The target is a CUB domain-containing protein from a Verrucomicrobiota bacterium, possibly just one domain of it, and the binder is a nanobody.

Target sequence: MKNRKNILTYIVAALSILVTSASSSPAAPAQTYHGTLTGGTFFCGGNPVPVFTVTGNWNVSIDPATPAQVTLNVFYDGSHHLSFGYNALVLVSSSGGVYVFAGFGDSATATLDTTMAPATFSWHVELGGGCPPEHPYDSLTFFGLASRGGG

Starting nanobody: EVQLQASGGGFVQPGGSLRLSCAASGATFGNGKMGWFRQAPGKEREFVSAIYLGGDGKHYYADSVKGRFTISRDNSKNTVYLQMNSLRAEDTATYYCAWELFSGDRGLTVYWGQGTQVTVSS

Structure prediction before any mutation:
Amino acid sequence: MKNRKNILTYIVAALSILVTSASSSPAAPAQTYHGTLTGGTFFCGGNPVPVFTVTGNWNVSIDPATPAQVTLNVFYDGSHHLSFGYNALVLVSSSGGVYVFAGFGDSATATLDTTMAPATFSWHVELGGGCPPEHPYDSLTFFGLASRGGG
Amino acid sequence: EVQLQASGGGFVQPGGSLRLSCAASGATFGNGKMGWFRQAPGKEREFVSAIYLGGDGKHYYADSVKGRFTISRDNSKNTVYLQMNSLRAEDTATYYCAWELFSGDRGLTVYWGQGTQVTVSS
């Protein structure tokens, strides 16, 4: 029950950020959305990089005084680990419960879709710099679901 | 430690020009993307322009500045520039440079410089 209420609370809190604290409110409180990763795609130079398992967690923190932050911890194909601490996201679209954030242009994009139950998350980033052996990819997308809450 | 120093702001009349500079240190220049964001009082920070530091220098502009602003880099000076032409009152803001870096031990991280003020007023 509390976990189902926490999922509804996250959805309501996300809607409340966009509805109740929208527009001209002085300072909306910081809000955090979080969950687990369910998959991802890896590319190098437009060619798919085979990746068979993706797990981990994601977090989106919103603060009206600063750009939004996305944090991810990604584990793929056993022991490979990749992390993100990206704090340059600006809300660019908020329509019908789907929230889109963009970073450096659209080379980094996060989407939170609160019309789904549970809410869905995606994160796309173009890394640039080729595909060096230590991370042989230059384009990544990750997918996730919002958690029911609790720790 | 990554450090960014933005400079080149000032006062200018509408239609005028300014050139912003962002000098970077503390990591290998040629990694990731650098660019500019701006924030006017009471408004949310918004993207202005970015350029990749490696490769062929792919770059991006916000629609509101396309055709008026030009981003460039000088890798020998570890510096990114924003040439702002045909300035308008709506371009008045604090301009922040930022550096998006990817590393194996820190992942993808964004570092922010201090702002430089641009004021466009008659």
């Amino acid at each position: 029950m509390k976990n189902r209420k926490n999922i509804l609370t996250y959805i309501v809190a996300a809607l409340s950020i966009l509805v109740t604290s929208a527009s001209s409110s002085p300072a909306a409180p910081a809000q955090t959305y979080h969950g687990t990763l369910t998959g991802g795609t890896f590319f190098c130079g437009g060619n798919p990089v085979p990746v068979f398992t993706v797990t981990g967690n994601w977090n989106v923190s919103i603060d009206p005084a600063t750009p939004a932050q996305v944090t991810l911890n990604v584990f793929y194909d056993g022991s490979h680990h990749l992390s993100f601490g990206y704090n340059a996201l600006v809300l660019v679209s908020s329509s019908g419960g789907v929230y889109v954030f963009a970073g450096f242009g659209d080379s980094a994009t996060a989407t939170l879709d609160t019309t789904m139950a549970p809410a869905t998350f995606s994160w796309h980033v173009e890394l640039g710099g080729g595909c060096p052996p230590e991370h042989p990819y230059d384009s990544l997308t990750f997918f996730g679901l919002a958690s029911r809450g609790g720790g | 430690e990554v450090q960014l120093q933005a400079s080149g702001g000032g006062f200018v009349q509408p239609g005028g020009s300014l050139r912003l500079s962002c000098a970077a240190s503390g990591a290998t220049f040629g990694n990731g993307k650098m660019g500019w964001f701006r924030q006017a009082p009471g408004k949310e920070r918004e993207f202005v322009s970015a350029i990749y530091l490696g490769g062929d220098g792919k770059h991006y502009y916000a629609d509101s500045v396309k055709g008026r602003f030009t981003i460039s880099r000088d890798n020998s000076k570890n510096t990114v520039y924003l040439q702002m032409n045909s300035l308008r009152a709506e371009d008045t803001a604090t301009y922040y440079c930022a550096w998006e870096l990817f590393s194996g031990d820190r992942g993808l991280t964004v570092y922010w410089g201090q702002g430089t003020q641009v004021t466009v007023s008659s």

The site takes in the target's strand residues His81 to Asn87, Val125 and Glu126, with nearby loop residues such as Phe104, Leu127 and His135. Numbering runs sequentially along each chain, not by an antibody scheme. Nothing here is measured: all structures and binding effects are computational predictions. Each round mutates the best binder so far, called the parent.

Round 1 pairs p.Glu100Ile with p.Gly107His in CDR3. Glu100 hydrogen-bonds to target Tyr86 and packs against it and Phe104, while Gly107 grazes target Ser83. The variant is predicted to fall far short of the parent. It has no reliable pose, so a lost hydrogen bond and a crowded loop are only possible causes, and the two mutations cannot be separated.

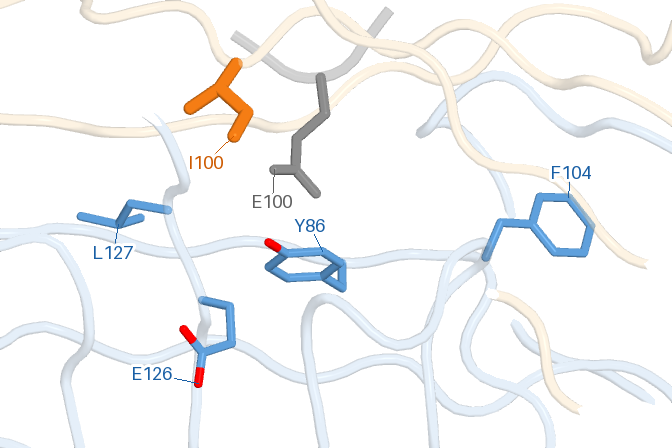
The p.Glu100Ile site near Tyr86 and Phe104, with the old side chain gray, the new one orange and target residues blue. In every panel, a dashed line is a polar contact in that particular model; the discussion ignores those that don't recur across predictions.

Round 2 makes p.Leu108Ser in CDR3. Leu108 pairs its backbone with target Ser83 and Gly85, and lies against Phe84, Tyr86, Val125 and Leu127. The mutation probably impairs binding. Serine keeps the backbone pairing, but its packing shrinks to Phe84. Despite new hydrogen bonds from binder Tyr52 and Val110, the lost hydrophobic contact seems costly in this parent.

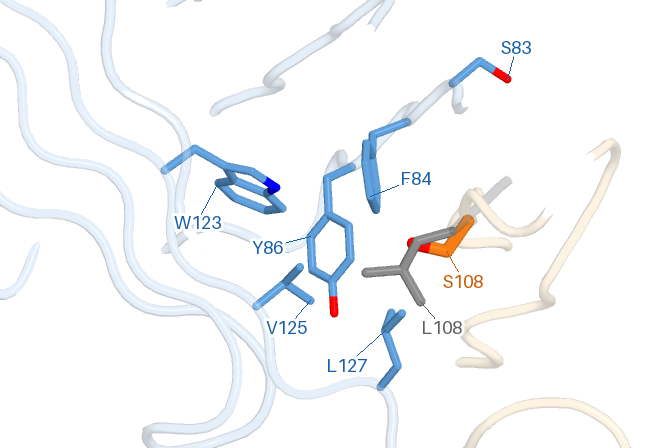
Position 108 in p.Leu108Ser, with target Phe84, Tyr86, Val125 and Leu127.

Round 3 looks at p.Arg106Gly, where the CDR3 arginine only brushes target Ser83. Predicted call: enhanced binding. The Gly106 backbone hydrogen-bonds to target Tyr137, and binder Asp105 picks up target His81 and Leu82, although binder Phe102 leaves Leu82. Glycine's flexibility may let the loop settle closer. This variant becomes the parent.

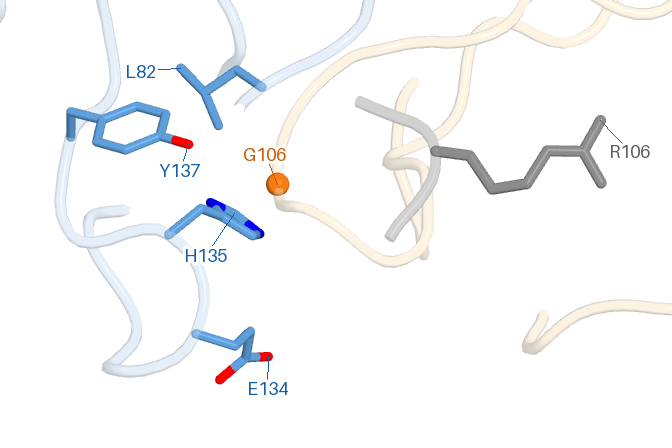
The p.Arg106Gly site near target His135 and Tyr137, with the old binder laid onto the new pose.

Round 4 brings p.Tyr52Phe to CDR2, where the tyrosine rests on target Gly128. With it in place, modelled binding is stronger than the parent's. Phe52 spreads across target Glu126, Leu127 and Gly128, and Glu126 gains a salt bridge from binder Lys58 and a hydrogen bond from binder Tyr60. Without its hydroxyl, the ring perhaps sits more snugly and brings its neighbors within reach. The mutation is carried forward.

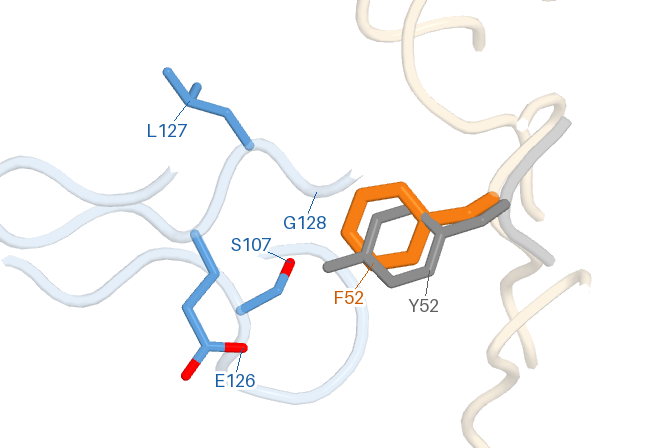
The p.Tyr52Phe site beside target Glu126, Leu127 and Gly128.

Round 5 tries p.Gly35Met in CDR1, at a glycine in faint contact with target Phe104. If this mutation is made, predicted binding drops sharply. No dependable pose emerges. Methionine plausibly fills space that the target's ring needs, or disturbs the nanobody's own packing.

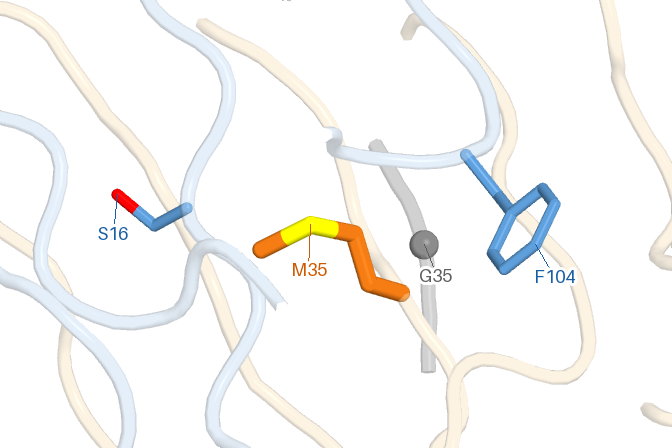
The p.Gly35Met site with target Phe104.

Round 6 makes p.Leu108Asn, replacing the leucine that pairs with the target strand and touches Phe84, Tyr86, Val125 and Leu127. The binding outlook is likely very negative. Asparagine retains the backbone bonds and the Phe84 and Tyr86 contacts, but not Val125 or Leu127. Binder Asp105 also releases target His81, and Gly106 releases Tyr137. An amide may be awkward to bury on this hydrophobic patch, unsettling the loop.

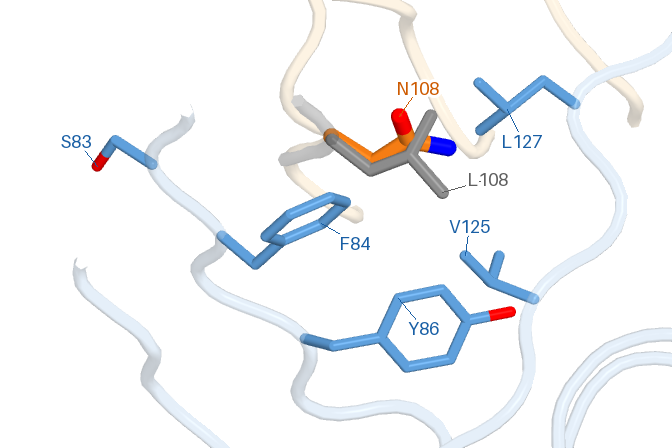
Position 108 in p.Leu108Asn, with target Phe84, Tyr86, Val125 and Leu127.

Round 7 assesses p.Phe102Tyr, at a CDR3 ring that leans on target Leu127. The variant is predicted to perform much like the parent, which stays. Tyrosine keeps that contact and hydrogen-bonds to the backbone of target Leu127 and Gly128, while binder Tyr60 loses its bond to target Glu126. Gain and loss may simply cancel.

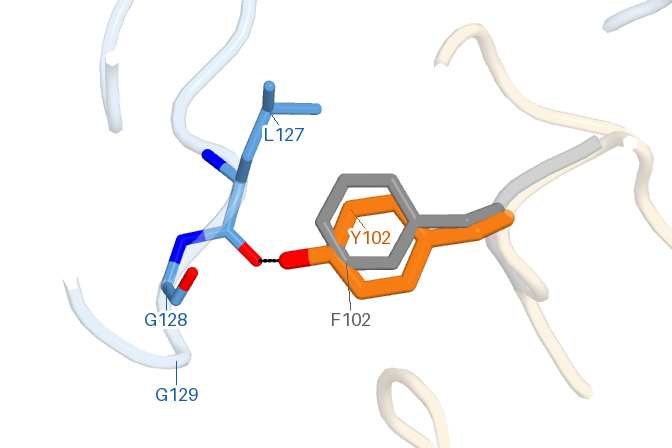
The p.Phe102Tyr site beside target Leu127 and Gly128.

Round 8 combines p.Ala50Val in CDR2 with p.Ala98Gly in CDR3. Both alanines pack against target Phe104. The pair probably impairs binding severely. Val50 still meets the ring, but Gly98 hardly reaches it. Binder Tyr60 and Asp105 lose target Ser107 and His81 respectively, while Phe102 gains target Leu82 and Tyr137. Adding bulk at one spot and removing it at another may misshape the pocket for Phe104, though neither mutation is tested alone.

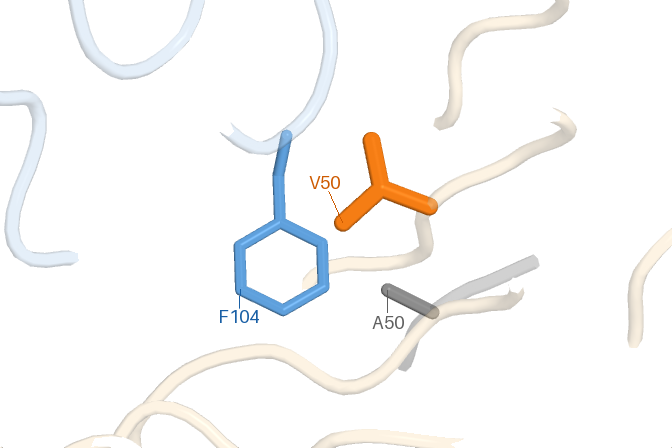
The p.Ala50Val site with target Phe104.

Round 9 looks at p.Asp105Gln with p.Gly106Leu in CDR3. Asp105 hydrogen-bonds to target His81 and Ser83 and touches Leu82, and the Gly106 backbone bonds to target Tyr137. Predicted call: little change in binding, so the parent stands. Gln105 only skims His81, but Leu106 pairs its backbone with Ser83, and binder Phe102 gains target Leu82 and Tyr137. Binder Leu108 slips off target Leu127. The loop tip apparently has more than one workable arrangement.

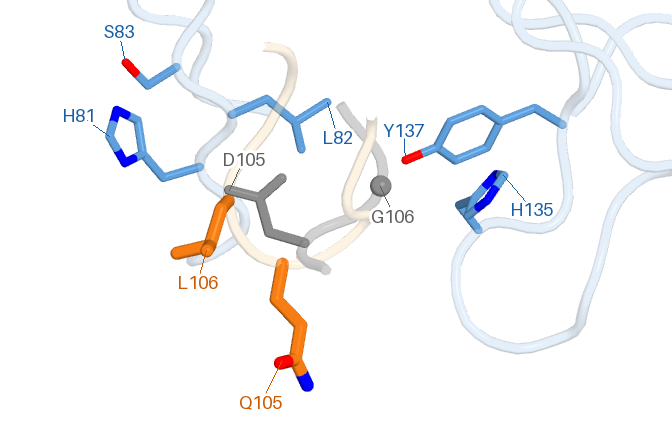
The p.Asp105Gln and p.Gly106Leu sites near target His81, Ser83 and Tyr137.

Round 10 joins p.Phe102Ile and p.Leu108Ser. Both old residues touch target Leu127, and Leu108 also covers Phe84, Tyr86 and Val125 while pairing with the strand. With these in place, modelled binding is stronger than the parent's, and both are kept. Ile102 holds Leu127, and Ser108 keeps the backbone bonds and Phe84. Binder Gly104 gains a backbone bond to target His135 and framework Phe37 reaches target Ala88, while bonds from binder Lys33 to target Ser107 and from Asp105 to His81 disappear.

Serine alone was unfavorable in round 2, so its effect may depend on Ile102 or on the mutations adopted since. Smaller side chains might let CDR3 reseat, but neither mutation can claim the gain by itself.

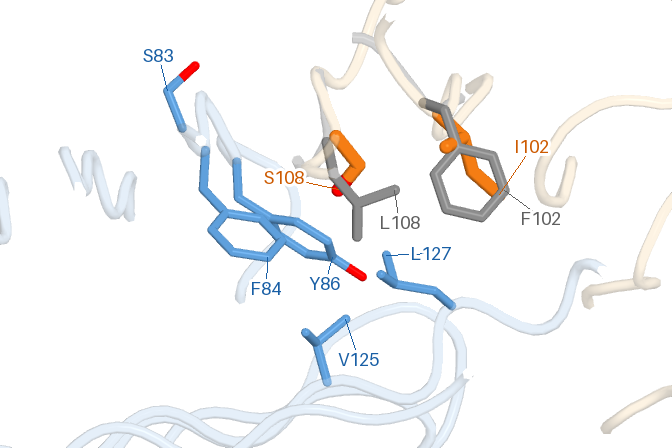
The p.Phe102Ile and p.Leu108Ser sites with target Phe84, Tyr86 and Leu127.

Round 11 tries p.Lys33Thr in CDR1. The lysine lies along target Phe104 and Ser107 and hydrogen-bonds to the Glu126 backbone. If this mutation is made, predicted binding goes down. Threonine touches only Phe104, and binder Glu100 loses its bond to target Tyr86. The shorter side chain probably cannot span the distance to Glu126.

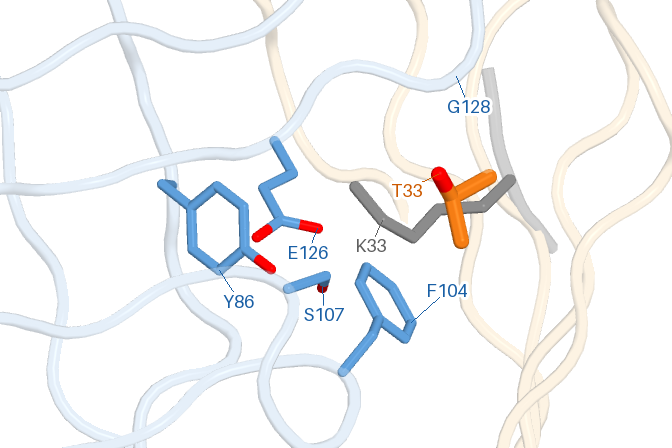
The p.Lys33Thr site with target Phe104, Ser107 and Glu126.

Round 12 returns to p.Gly35Met in the current parent, where the glycine still just brushes target Phe104. The binding outlook is likely very negative. Again there is no trustworthy pose, which fits a lack of room at this position in either background.

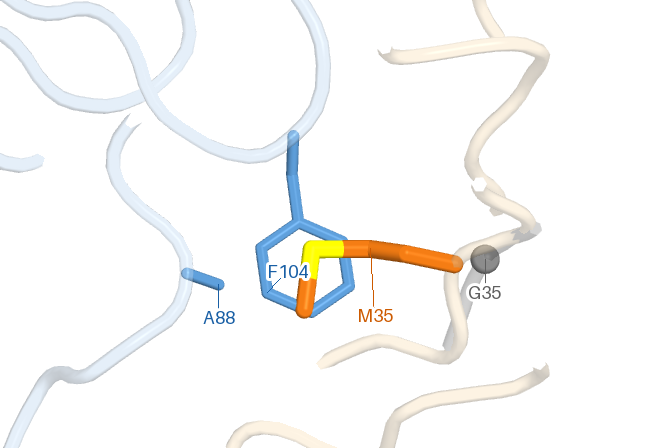
The p.Gly35Met variant laid onto the earlier design's pose, near target Ala88 and Phe104.

Round 13 assesses p.Val110Phe in CDR3. Val110 pairs its backbone with target Gly85 and nestles among Tyr86, Ala88 and Phe104. The variant is predicted to underperform the parent by a wide margin. Phenylalanine keeps those contacts, but binder Phe37 loses target Ala88, Trp112 loses its packing on target Asn87, and the Lys58 salt bridge breaks. The larger ring may wedge the surfaces apart.

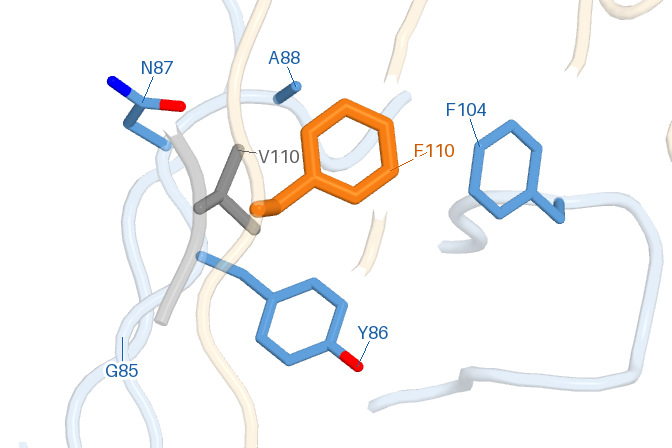
The p.Val110Phe site among target Gly85, Tyr86, Ala88 and Phe104.

Round 14 combines p.Lys58Tyr in CDR2 with p.Ser108Gln. Lys58 forms the salt bridge to target Glu126, and Ser108 pairs with target Ser83 and Gly85 and touches Phe84. Together they probably weaken binding greatly. The model finds no convincing pose. Removing the charge, placing an amide on the hydrophobic patch, or both could be responsible.

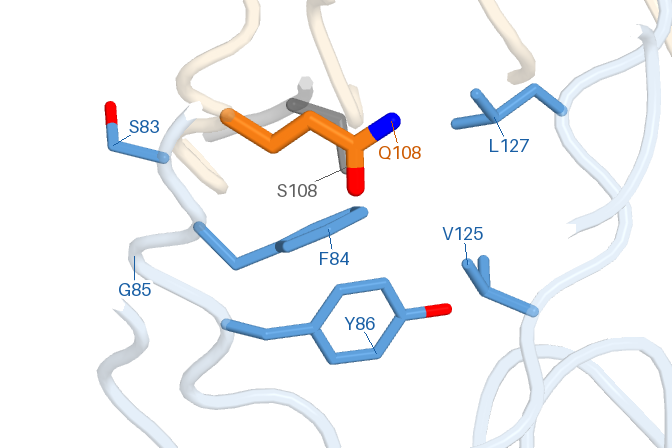
The p.Ser108Gln site near target Phe84, Tyr86 and Val125, with the variant laid onto the earlier design's pose.

Round 15 looks at p.Ser108Phe, again replacing the serine that pairs with the target strand and touches Phe84. Predicted call: greatly reduced binding. Phenylalanine keeps the backbone bonds and reaches target Tyr86, Val125 and Leu127, as leucine did, while binder Gly106 loses its bond to target Tyr137. The contacts hardly explain so large a drop, though a bulky ring could strain the loop.

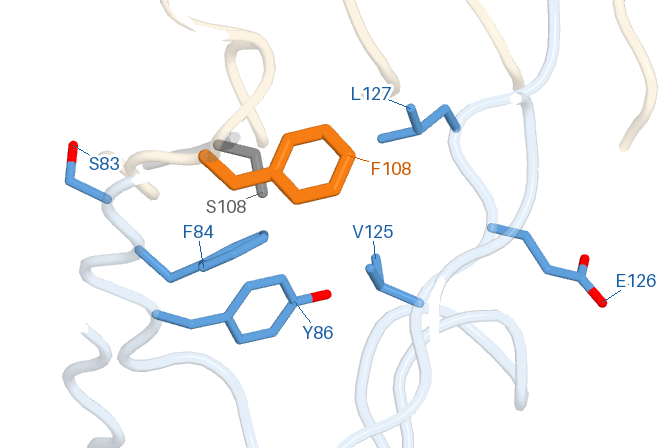
Position 108 in p.Ser108Phe, with target Phe84, Tyr86, Val125 and Leu127.

The best design overall comes from round 10 and carries p.Tyr52Phe, p.Phe102Ile, p.Arg106Gly and p.Leu108Ser. Its interface is modelled with confidence, and it is predicted to bind far better than the starting nanobody.

Final nanobody: EVQLQASGGGFVQPGGSLRLSCAASGATFGNGKMGWFRQAPGKEREFVSAIFLGGDGKHYYADSVKGRFTISRDNSKNTVYLQMNSLRAEDTATYYCAWELISGDGGSTVYWGQGTQVTVSS

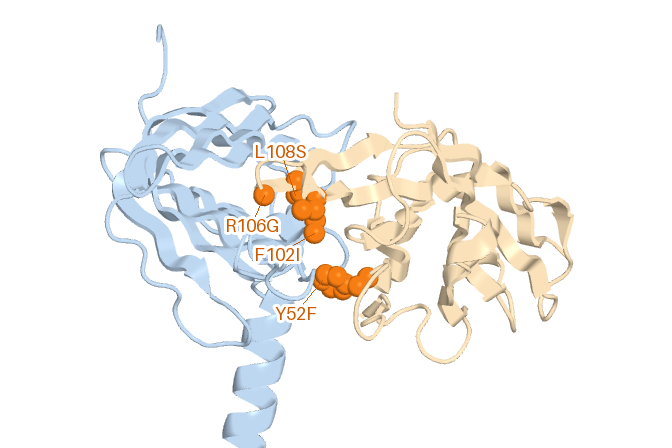
The final complex, with the target pale blue, the binder pale orange and side chains that differ from the start as orange spheres.

The predictions favor a close fit around target Phe104, supplied by binder Phe37, Phe47, Ala50, Ala98 and Val110, with glycine left at 35. They also favor CDR3 running along the target strand, with the backbones of 108 and 110 bonded to Ser83 and Gly85. Binder Glu100 bonds to target Tyr86, and framework Trp112 meets Pro67, Asn87 and Ala88. Around target Glu126 and Leu127, the preferred set is a long lysine at 33, phenylalanine at 52, Lys58 and Tyr60 as polar partners, and a hydrophobic side chain at 102.

The loop tip is more tolerant, although glycine fares better than arginine at 106. Position 108 depends on its surroundings: leucine is favored in the starting design, and serine works alongside Ile102 in the final one. The predictions argue against asparagine or phenylalanine at 108, bulk at 35 or 110, and shortening Lys33. Extra contacts at one position are no guarantee of better predicted binding when the rest of the interface has to give way.